Designing a small binder for a HicA family toxin

An arginine, long and positively charged, projects from a strand of the target, a type II toxin-antitoxin system HicA family toxin from Nitrososphaerota. The site extends from there across neighbouring strands, loops and a helix, facing the second and third helices of a 91-residue binder. Structures and binding changes alike are computed from modelled interfaces, not measured.

Target sequence: MSLYNHDWRKVIKILKKFGFDVTRQRGSHLILKKDGKIISVPRHSPIAMPTLRSILIQAGISENDFVKFL

Starting binder: SKEEVEKYRKIIKKYKPEVKEIGKEIKKAAKNKENAKEAIESYMEKLFKYFVEVNVIEENPEVRPEATKLIDEILDVLDEADEIYLELEKQ

In silico complex, binder last:
């Protein structure tokens, strides 16, 4: 499984399983928070690979763990 | 607290023109197909780091308005970068 061409709604659903909550919308982005970590997810599909990679880095979620839920 | 506010104000003042310049550089890089994706990835990584840092700064009510404006600018550039990157992938 790769980080390419994923739907923002699916990305949000998976992030919630890792304990992130949607706290705010800022323009076209949803802001999610968990235990002092903050990330933004664009509300468009697909999400570009480097955007998703950066989201996972900031969230502290490995790519391997993320793809298990795809 | 006064020292903290002055520190945060300096960071915002430094980052604001950098974010604007990064936005220009991303559009410029998109015209150079050979190096465009790698350059844009690097800029996006830098912007995500700024996003996280400025969100911490935004927690301070004395600098919140300036921090909020900068966060919105960062997210706008990230959104544009995402769209440009996706267009380059189609080529």
């Amino acid at each position: 499984m790769s980080l390419y061409n994923h739907d923002w709604r699916k990305v949000i659903k998976i992030l919630k399983k890792f304990g992130f909550d949607v706290t705010r919308q800022r323009g076209s982005h949803l802001i999610l928070k968990k235990d002092g970590k903050i990330i933004s997810v664009p509300r468009h599909s697909p999400i570009a690979m480097p955007t998703l990679r950066s989201i996972l880095i900031q969230a502290g979620i490995s790519e391997n763990d993320f793809v298990k839920f795809l | 607290s006064k020292e903290e506010v002055e520190k945060y104000r300096k960071i915002i003042k430094k980052y604001k023109p950098e974010v604007k310049e990064i936005g220009k550089e991303i559009k410029k890089a998109a015209k150079n197909k050979e190096n465009a994706k790698e350059a844009i990835e690097s800029y996006m990584e830098k912007l995500f780091k700024y996003f996280v840092e400025v969100n911490v700064i935004e927690e301070n009510p004395e600098v919140r308005p300036e921090a909020t404006k900068l966060i919105d600018e960062i997210l706008d550039v990230l959104d544009e970068a995402d769209e440009i990157y996706l267009e380059l992938e189609k080529q």

Every replacement is in the binder, and each mutant is compared with the parent sequence, the best design so far.

1. Problem: Does changing glutamate 41 to aspartate, phenylalanine 48 to isoleucine and asparagine 55 to aspartate improve binding? Solution: No, predicted binding is worse. All three lie in the second helix. Asp41 trades packing on target Pro50 for a salt bridge to Arg53, and Asp55 pairs with target Arg24 and Lys33. Ile48 keeps target Ser54 and gains Gln58, but leaves Thr51 and Ile55. The new charge pairs apparently cannot repay the lost packing.

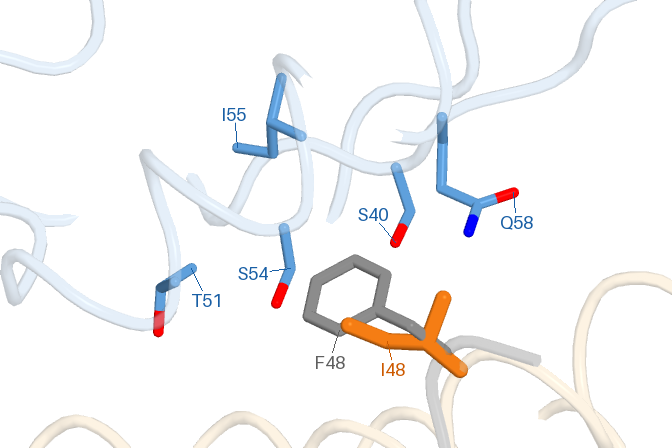
Phenylalanine 48 to isoleucine near target Thr51, Ser54 and Ile55, with the old side chain gray, the new one orange and target residues blue. Throughout, dashed lines are the polar contacts of just the one model drawn; only those that persist from model to model count as bonds in the text.

2. Problem: Which binds more strongly, the parent sequence or a mutant taking isoleucine 71 to leucine and leucine 78 to phenylalanine? Solution: The parent, by prediction. In the third helix, Leu71 still rests on target Arg26, and Phe78 newly reaches target Thr51. But binder Phe51 loses target Ile38 and Ile39, and binder Val52 loses Ile38, suggesting that the added bulk unsettles packing elsewhere.

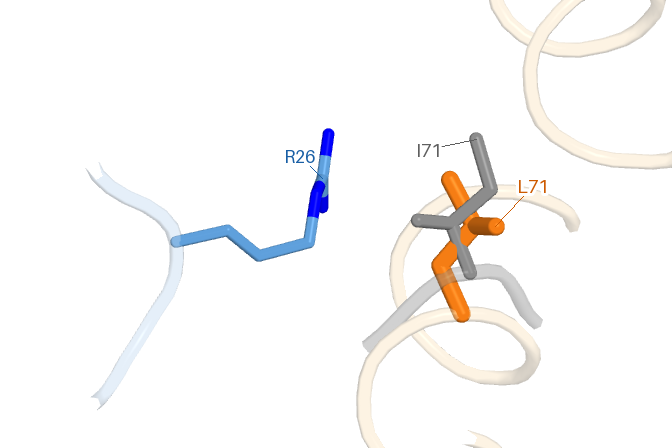
Isoleucine 71 to leucine beside target Arg26.

3. Problem: Is changing glutamate 45 to asparagine, isoleucine 71 to glutamate and leucine 86 to isoleucine affinity-enhancing, affinity-reducing or neutral? Solution: Affinity-reducing, in the model. Asn45 gains a hydrogen bond to target Ser54, and Ile86 keeps target Pro46 and Ala48. Glu71 only grazes target Arg26, where isoleucine packed. An opposite charge may be a poor substitute for a nonpolar surface against the arginine's stem.

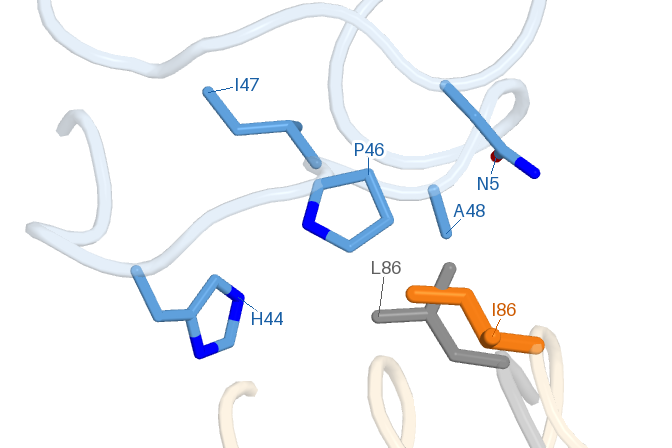
Leucine 86 to isoleucine near target Pro46 and Ala48.

4. Problem: Is there any binding penalty for glutamate 45 to aspartate, phenylalanine 51 to serine and glutamate 58 to tyrosine? Solution: Yes, a large predicted one. The complex cannot be modelled reliably, so the new contacts are unknown. In the parent, Phe51 covers target Ile31, Ile38, Ile39 and Ser40, while Glu58 pairs with target Arg26. Removing both a hydrophobic anchor and a salt bridge plausibly explains the result.

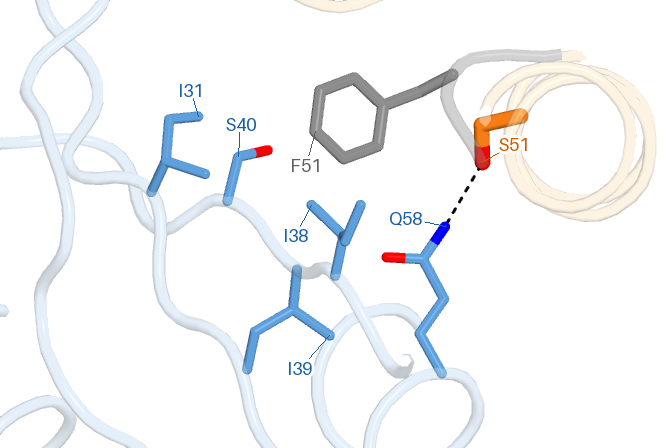
Phenylalanine 51 to serine near target Ile31, Ile38, Ile39 and Ser40.

5. Problem: Do glutamate 58 to aspartate and isoleucine 71 to tryptophan improve binding? Solution: No, computed binding weakens. Asp58, one carbon shorter, loses target Arg26 and finds no lasting partner. Trp71 still packs on that arginine, but binder Phe51 slips off target Ile31 and binder Val52 off Ile38. Shortened reach and crowding could both contribute.

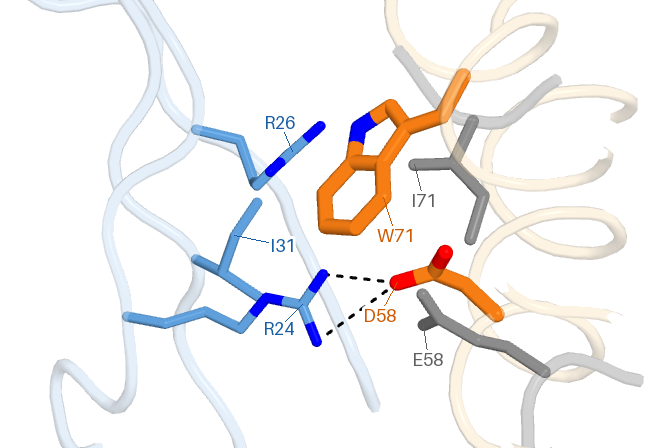
Isoleucine 71 to tryptophan and glutamate 58 to aspartate near target Arg24, Arg26 and Ile31.

6. Problem: How does a mutant with phenylalanine 48 to glutamate, tyrosine 85 to phenylalanine and leucine 86 to phenylalanine rank against the parent sequence? Solution: The parent is predicted to bind far more strongly. No trustworthy arrangement emerges for the mutant. Putting a charge where a ring lay against target Thr51, Ser54 and Ile55 seems the likeliest cause, though the other replacements are not cleared.

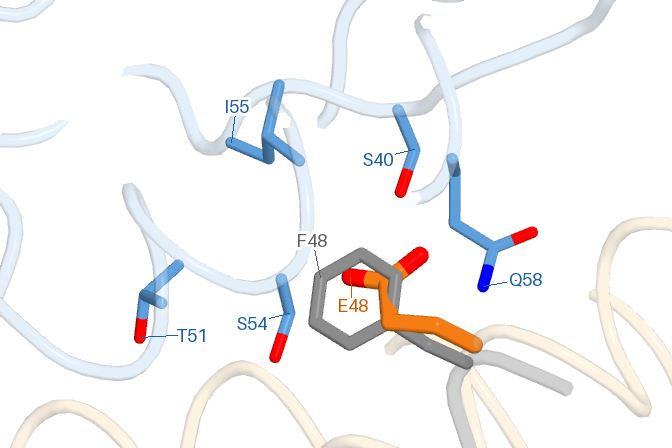
Phenylalanine 48 to glutamate near target Thr51, Ser54 and Ile55.

7. Problem: How should glutamate 58 to aspartate with glutamate 89 to aspartate be classified? Solution: As affinity-reducing, by prediction. Asp58 pairs with target Arg24 instead of Arg26, while Asp89, near the binder's end, only brushes the target Tyr4 that glutamate packed against. Charge is conserved at both positions, so length probably matters.

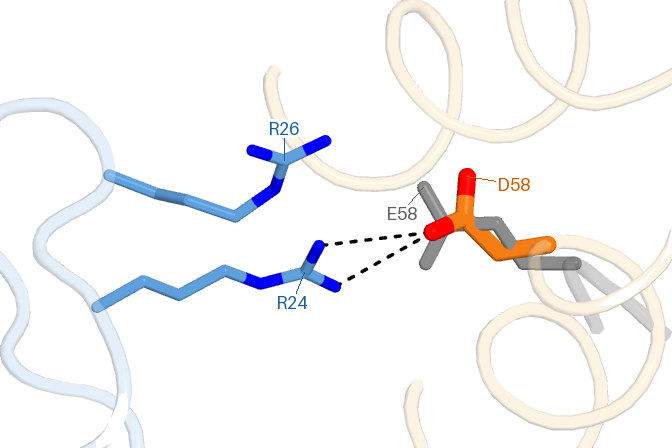
Glutamate 58 to aspartate near target Arg24 and Arg26.

8. Problem: Do glutamate 58 to methionine and aspartate 79 to glutamate carry any binding penalty? Solution: Yes, the model gives a penalty. Glu79 preserves the hydrogen bond to target Ser28 and packing on His29. Uncharged Met58 cannot keep the salt bridge to target Arg26, and binder Ile71 loses that arginine too. Position 58 seems to need charge as well as length.

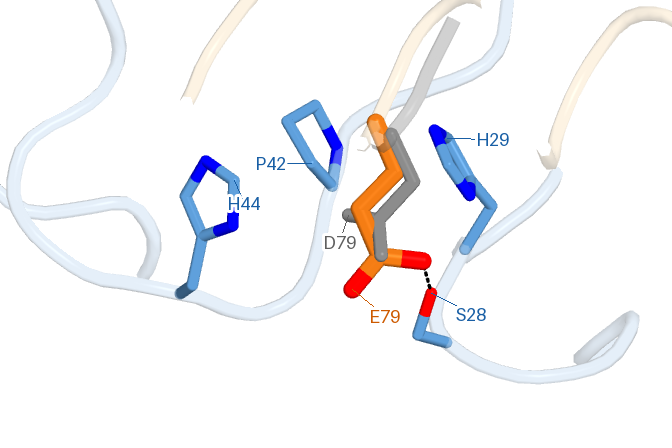
Aspartate 79 to glutamate near target Ser28 and His29.

9. Problem: Do phenylalanine 48 to leucine and isoleucine 71 to tyrosine improve binding? Solution: No, predicted binding is far worse. Leu48 leaves target Thr51 and Ile55 for Ile57 and Gln58, and Tyr71 no longer packs on target Arg26. Binder Phe51 loses target Ile31, Ile38 and Ile39, suggesting that the whole helix shifts away from the hydrophobic strands.

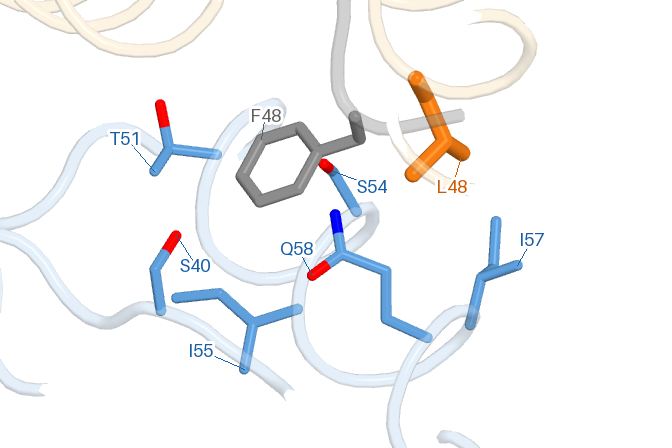
Phenylalanine 48 to leucine near target Ser54, Ile55, Ile57 and Gln58.

10. Problem: Which binds more strongly, the parent sequence or a mutant with aspartate 82 to threonine and tyrosine 85 to tryptophan? Solution: The mutant appears stronger in the model. Both positions lie late in the third helix. Thr82 gives up hydrogen bonds to target His44, Thr51 and the Ala48 backbone. Trp85 keeps target Ala48 and Pro50 and adds Tyr4 and Met49, so its broader ring probably outweighs the losses. Both replacements enter the parent sequence.

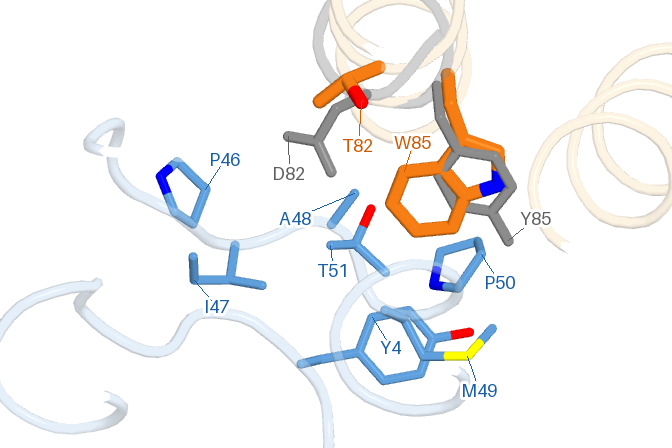
Tyrosine 85 to tryptophan and aspartate 82 to threonine near target Tyr4, Ala48, Met49, Pro50 and Thr51.

11. Problem: Does phenylalanine 48 to tyrosine with threonine 82 to aspartate enhance affinity, reduce it or leave it alone? Solution: It enhances predicted affinity. Tyr48 keeps a ring on target Ser54 and Ile55 and adds a hydrogen bond to the Ser40 backbone, presumably through its hydroxyl. Asp82 recovers its bonds to target His44 and Thr51. Either could explain the gain, and both are carried forward.

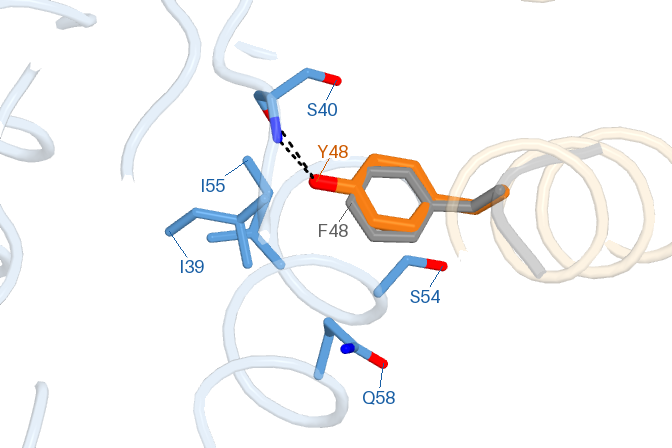
Phenylalanine 48 to tyrosine near target Ser40, Ser54 and Ile55.

12. Problem: Is there any binding penalty for glutamate 45 to glutamine, aspartate 72 to alanine and aspartate 79 to proline? Solution: Yes, the computed penalty is large. Gln45, like the glutamate, hardly meets the target. Ala72 loses the salt bridge to target Arg26, and Pro79 loses hydrogen bonds to target Ser28 and His29. Proline may also distort the third helix, and binder Tyr48 loses its bond to target Ser40.

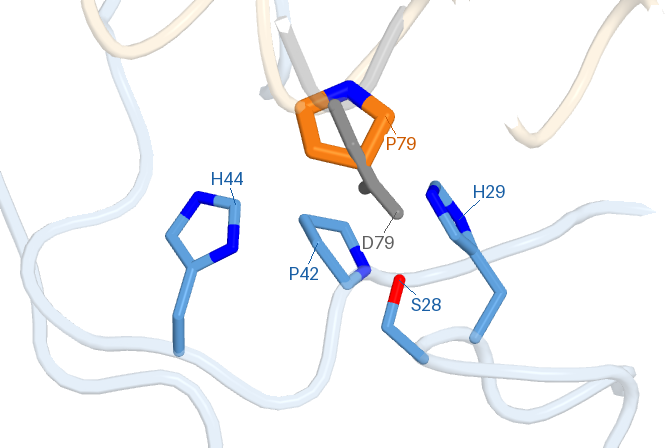
Aspartate 79 to proline near target Ser28 and His29.

13. Problem: Do asparagine 55 to alanine, aspartate 82 to serine and isoleucine 84 to lysine improve binding? Solution: Yes, by prediction. Ala55 still packs on target Ile38, Ser82 drops the bonds to target His44 and Thr51, and position 84 has no steady contact before or after. Binder Glu59 now pairs with target Lys33 and packs on Ile38, perhaps because alanine leaves it room. No single replacement can be credited, and all three join the parent sequence.

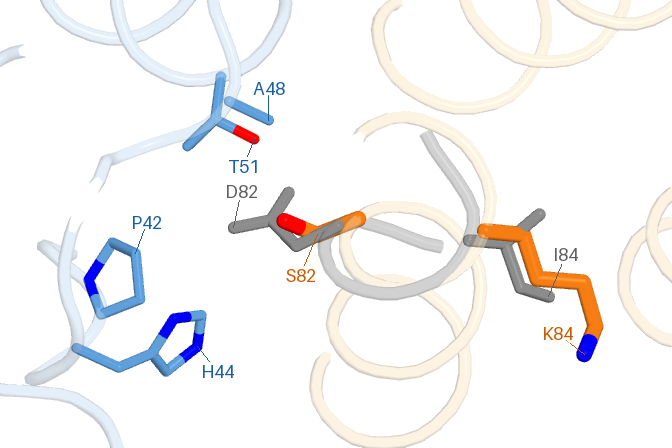
Aspartate 82 to serine and isoleucine 84 to lysine, with target His44, Ala48 and Thr51.

14. Problem: How does glutamate 45 to leucine with leucine 86 to phenylalanine rank against the parent sequence? Solution: The parent is expected to bind more strongly. Its Glu45 now forms a salt bridge with target Arg53, which Leu45 exchanges for packing on Ser54 and Ile57. Phe86 adds target Pro46, but binder Glu89 loses target Tyr4. The extra nonpolar contact apparently falls short of what it displaces.

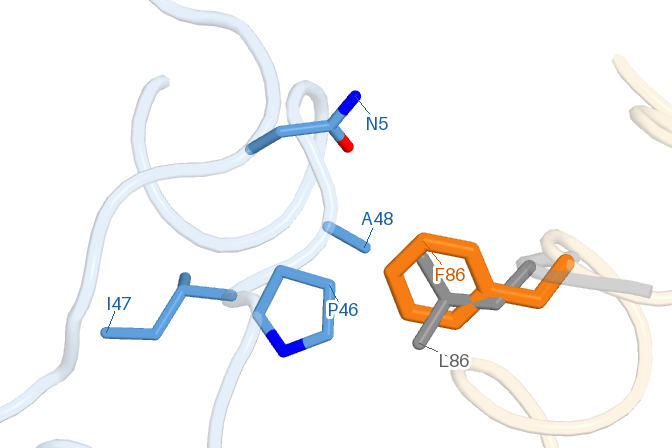
Leucine 86 to phenylalanine near target Pro46 and Ala48.

15. Problem: How should methionine 44 to tryptophan with glutamate 89 to isoleucine be classified? Solution: As affinity-reducing, in the model. Trp44 keeps target Pro50 and adds packing and a hydrogen bond with Thr51, while Ile89 retains target Tyr4. The cost may lie elsewhere, since binder Glu45 loses target Arg53 and binder Glu59 leaves target Ile38.

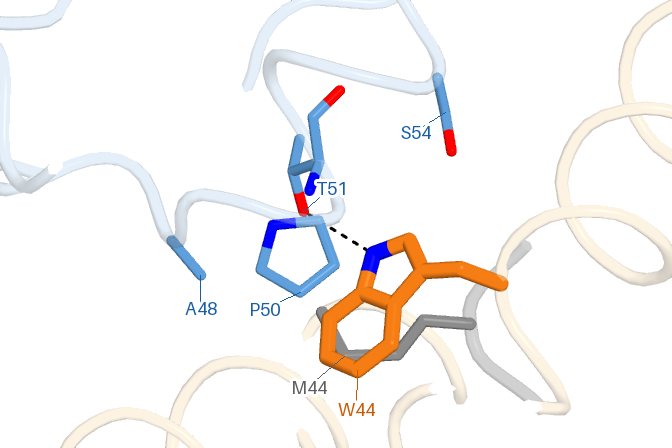
Methionine 44 to tryptophan near target Pro50 and Thr51.

16. Problem: Do phenylalanine 51 to tyrosine and threonine 68 to glutamate carry any binding penalty? Solution: None is predicted, and no bonus either. Tyr51 stays on target Ile39 and Ser40, though it loses Ile31. Position 68 keeps a backbone hydrogen bond with target Arg26, which plausibly depends little on the side chain. The parent sequence stays.

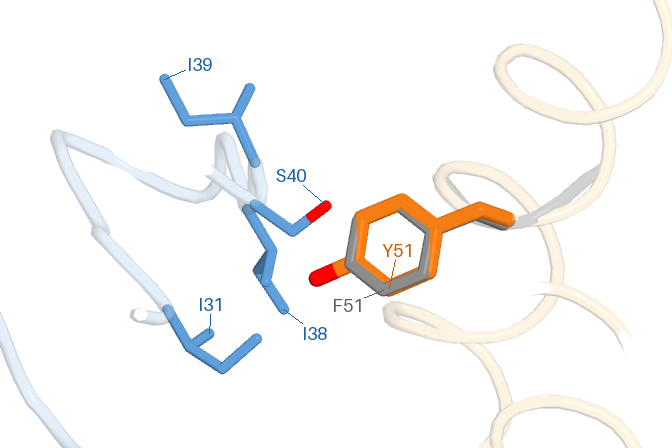
Phenylalanine 51 to tyrosine near target Ile31, Ile39 and Ser40.

17. Problem: Do methionine 44 to asparagine, serine 82 to aspartate and leucine 86 to phenylalanine improve binding? Solution: No, modelled binding is worse. Asn44 adds hydrogen bonds to target Thr51 and Ser54, Asp82 bonds to target His44 and Thr51, and Phe86 reaches target Pro46. Yet binder Glu45, Glu59 and Glu89 lose target Arg53, Ile38 and Tyr4, respectively. Local gains again seem to disturb the wider fit.

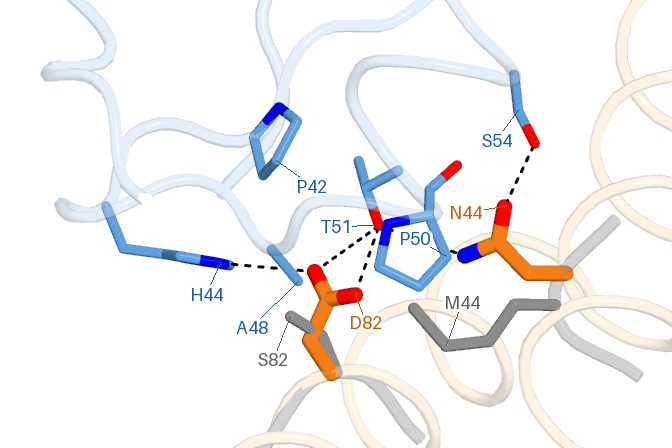
Methionine 44 to asparagine and serine 82 to aspartate near target His44, Pro50, Thr51 and Ser54.

18. Problem: Which binds more strongly, the parent sequence or a mutant with tyrosine 48 to arginine and leucine 75 to glutamine? Solution: The parent, by a wide predicted margin. Arg48 still bonds to the target Ser40 backbone but loses Ile55. Gln75 keeps target His29, packs on Arg26 and bonds to Ser40. Binder Glu45 loses target Arg53. The contacts hardly explain so large a drop, though burying polar groups where a ring and a leucine sat may be costly.

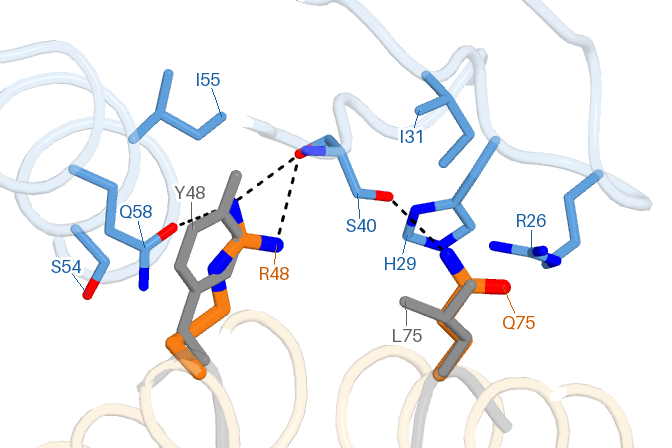
Tyrosine 48 to arginine and leucine 75 to glutamine near target Arg26, His29, Ser40 and Ile55.

The best design is mutant 13, predicted to bind far better than the start, with a confidently modelled interface. It carries phenylalanine 48 to tyrosine, asparagine 55 to alanine, aspartate 82 to serine, isoleucine 84 to lysine and tyrosine 85 to tryptophan.

Final binder: SKEEVEKYRKIIKKYKPEVKEIGKEIKKAAKNKENAKEAIESYMEKLYKYFVEVAVIEENPEVRPEATKLIDEILDVLDEASEKWLELEKQ

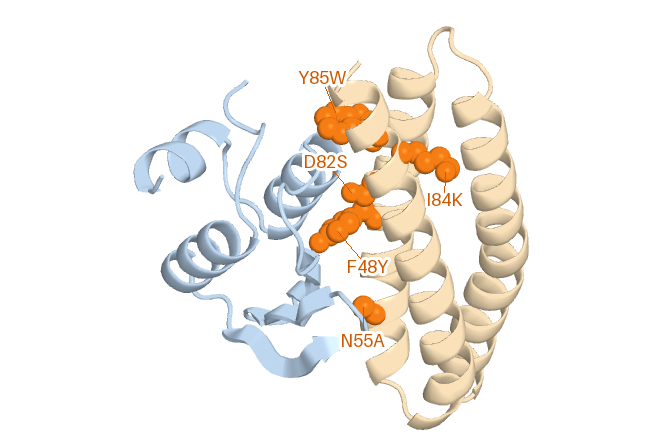
The whole final complex, with the target pale blue, the binder pale orange and side chains that differ from the start as orange spheres.

What does this target want? Although every replacement is tested in company, the predictions favor aromatic rings at three binder positions: tyrosine at 48 against target Ser40, Ser54 and Ile55, phenylalanine or tyrosine at 51 on the strands, and tryptophan at 85 across target Tyr4, Ala48, Met49 and Pro50. Around target Arg26 they favor binder Glu58, Asp72 and a compact, nonpolar Ile71. Binder Glu45 and Glu59 pair with target Arg53 and Lys33, and binder Asp79 bonds to target Ser28 and His29. Small side chains appear adequate at binder 55 and 82.

The predictions argue against losing the ring at binder 48 or 51, shortening or neutralizing Glu58, placing a large ring at 71 or 86, and putting proline at 79. Above all, they favor new contacts that leave the existing ones in place.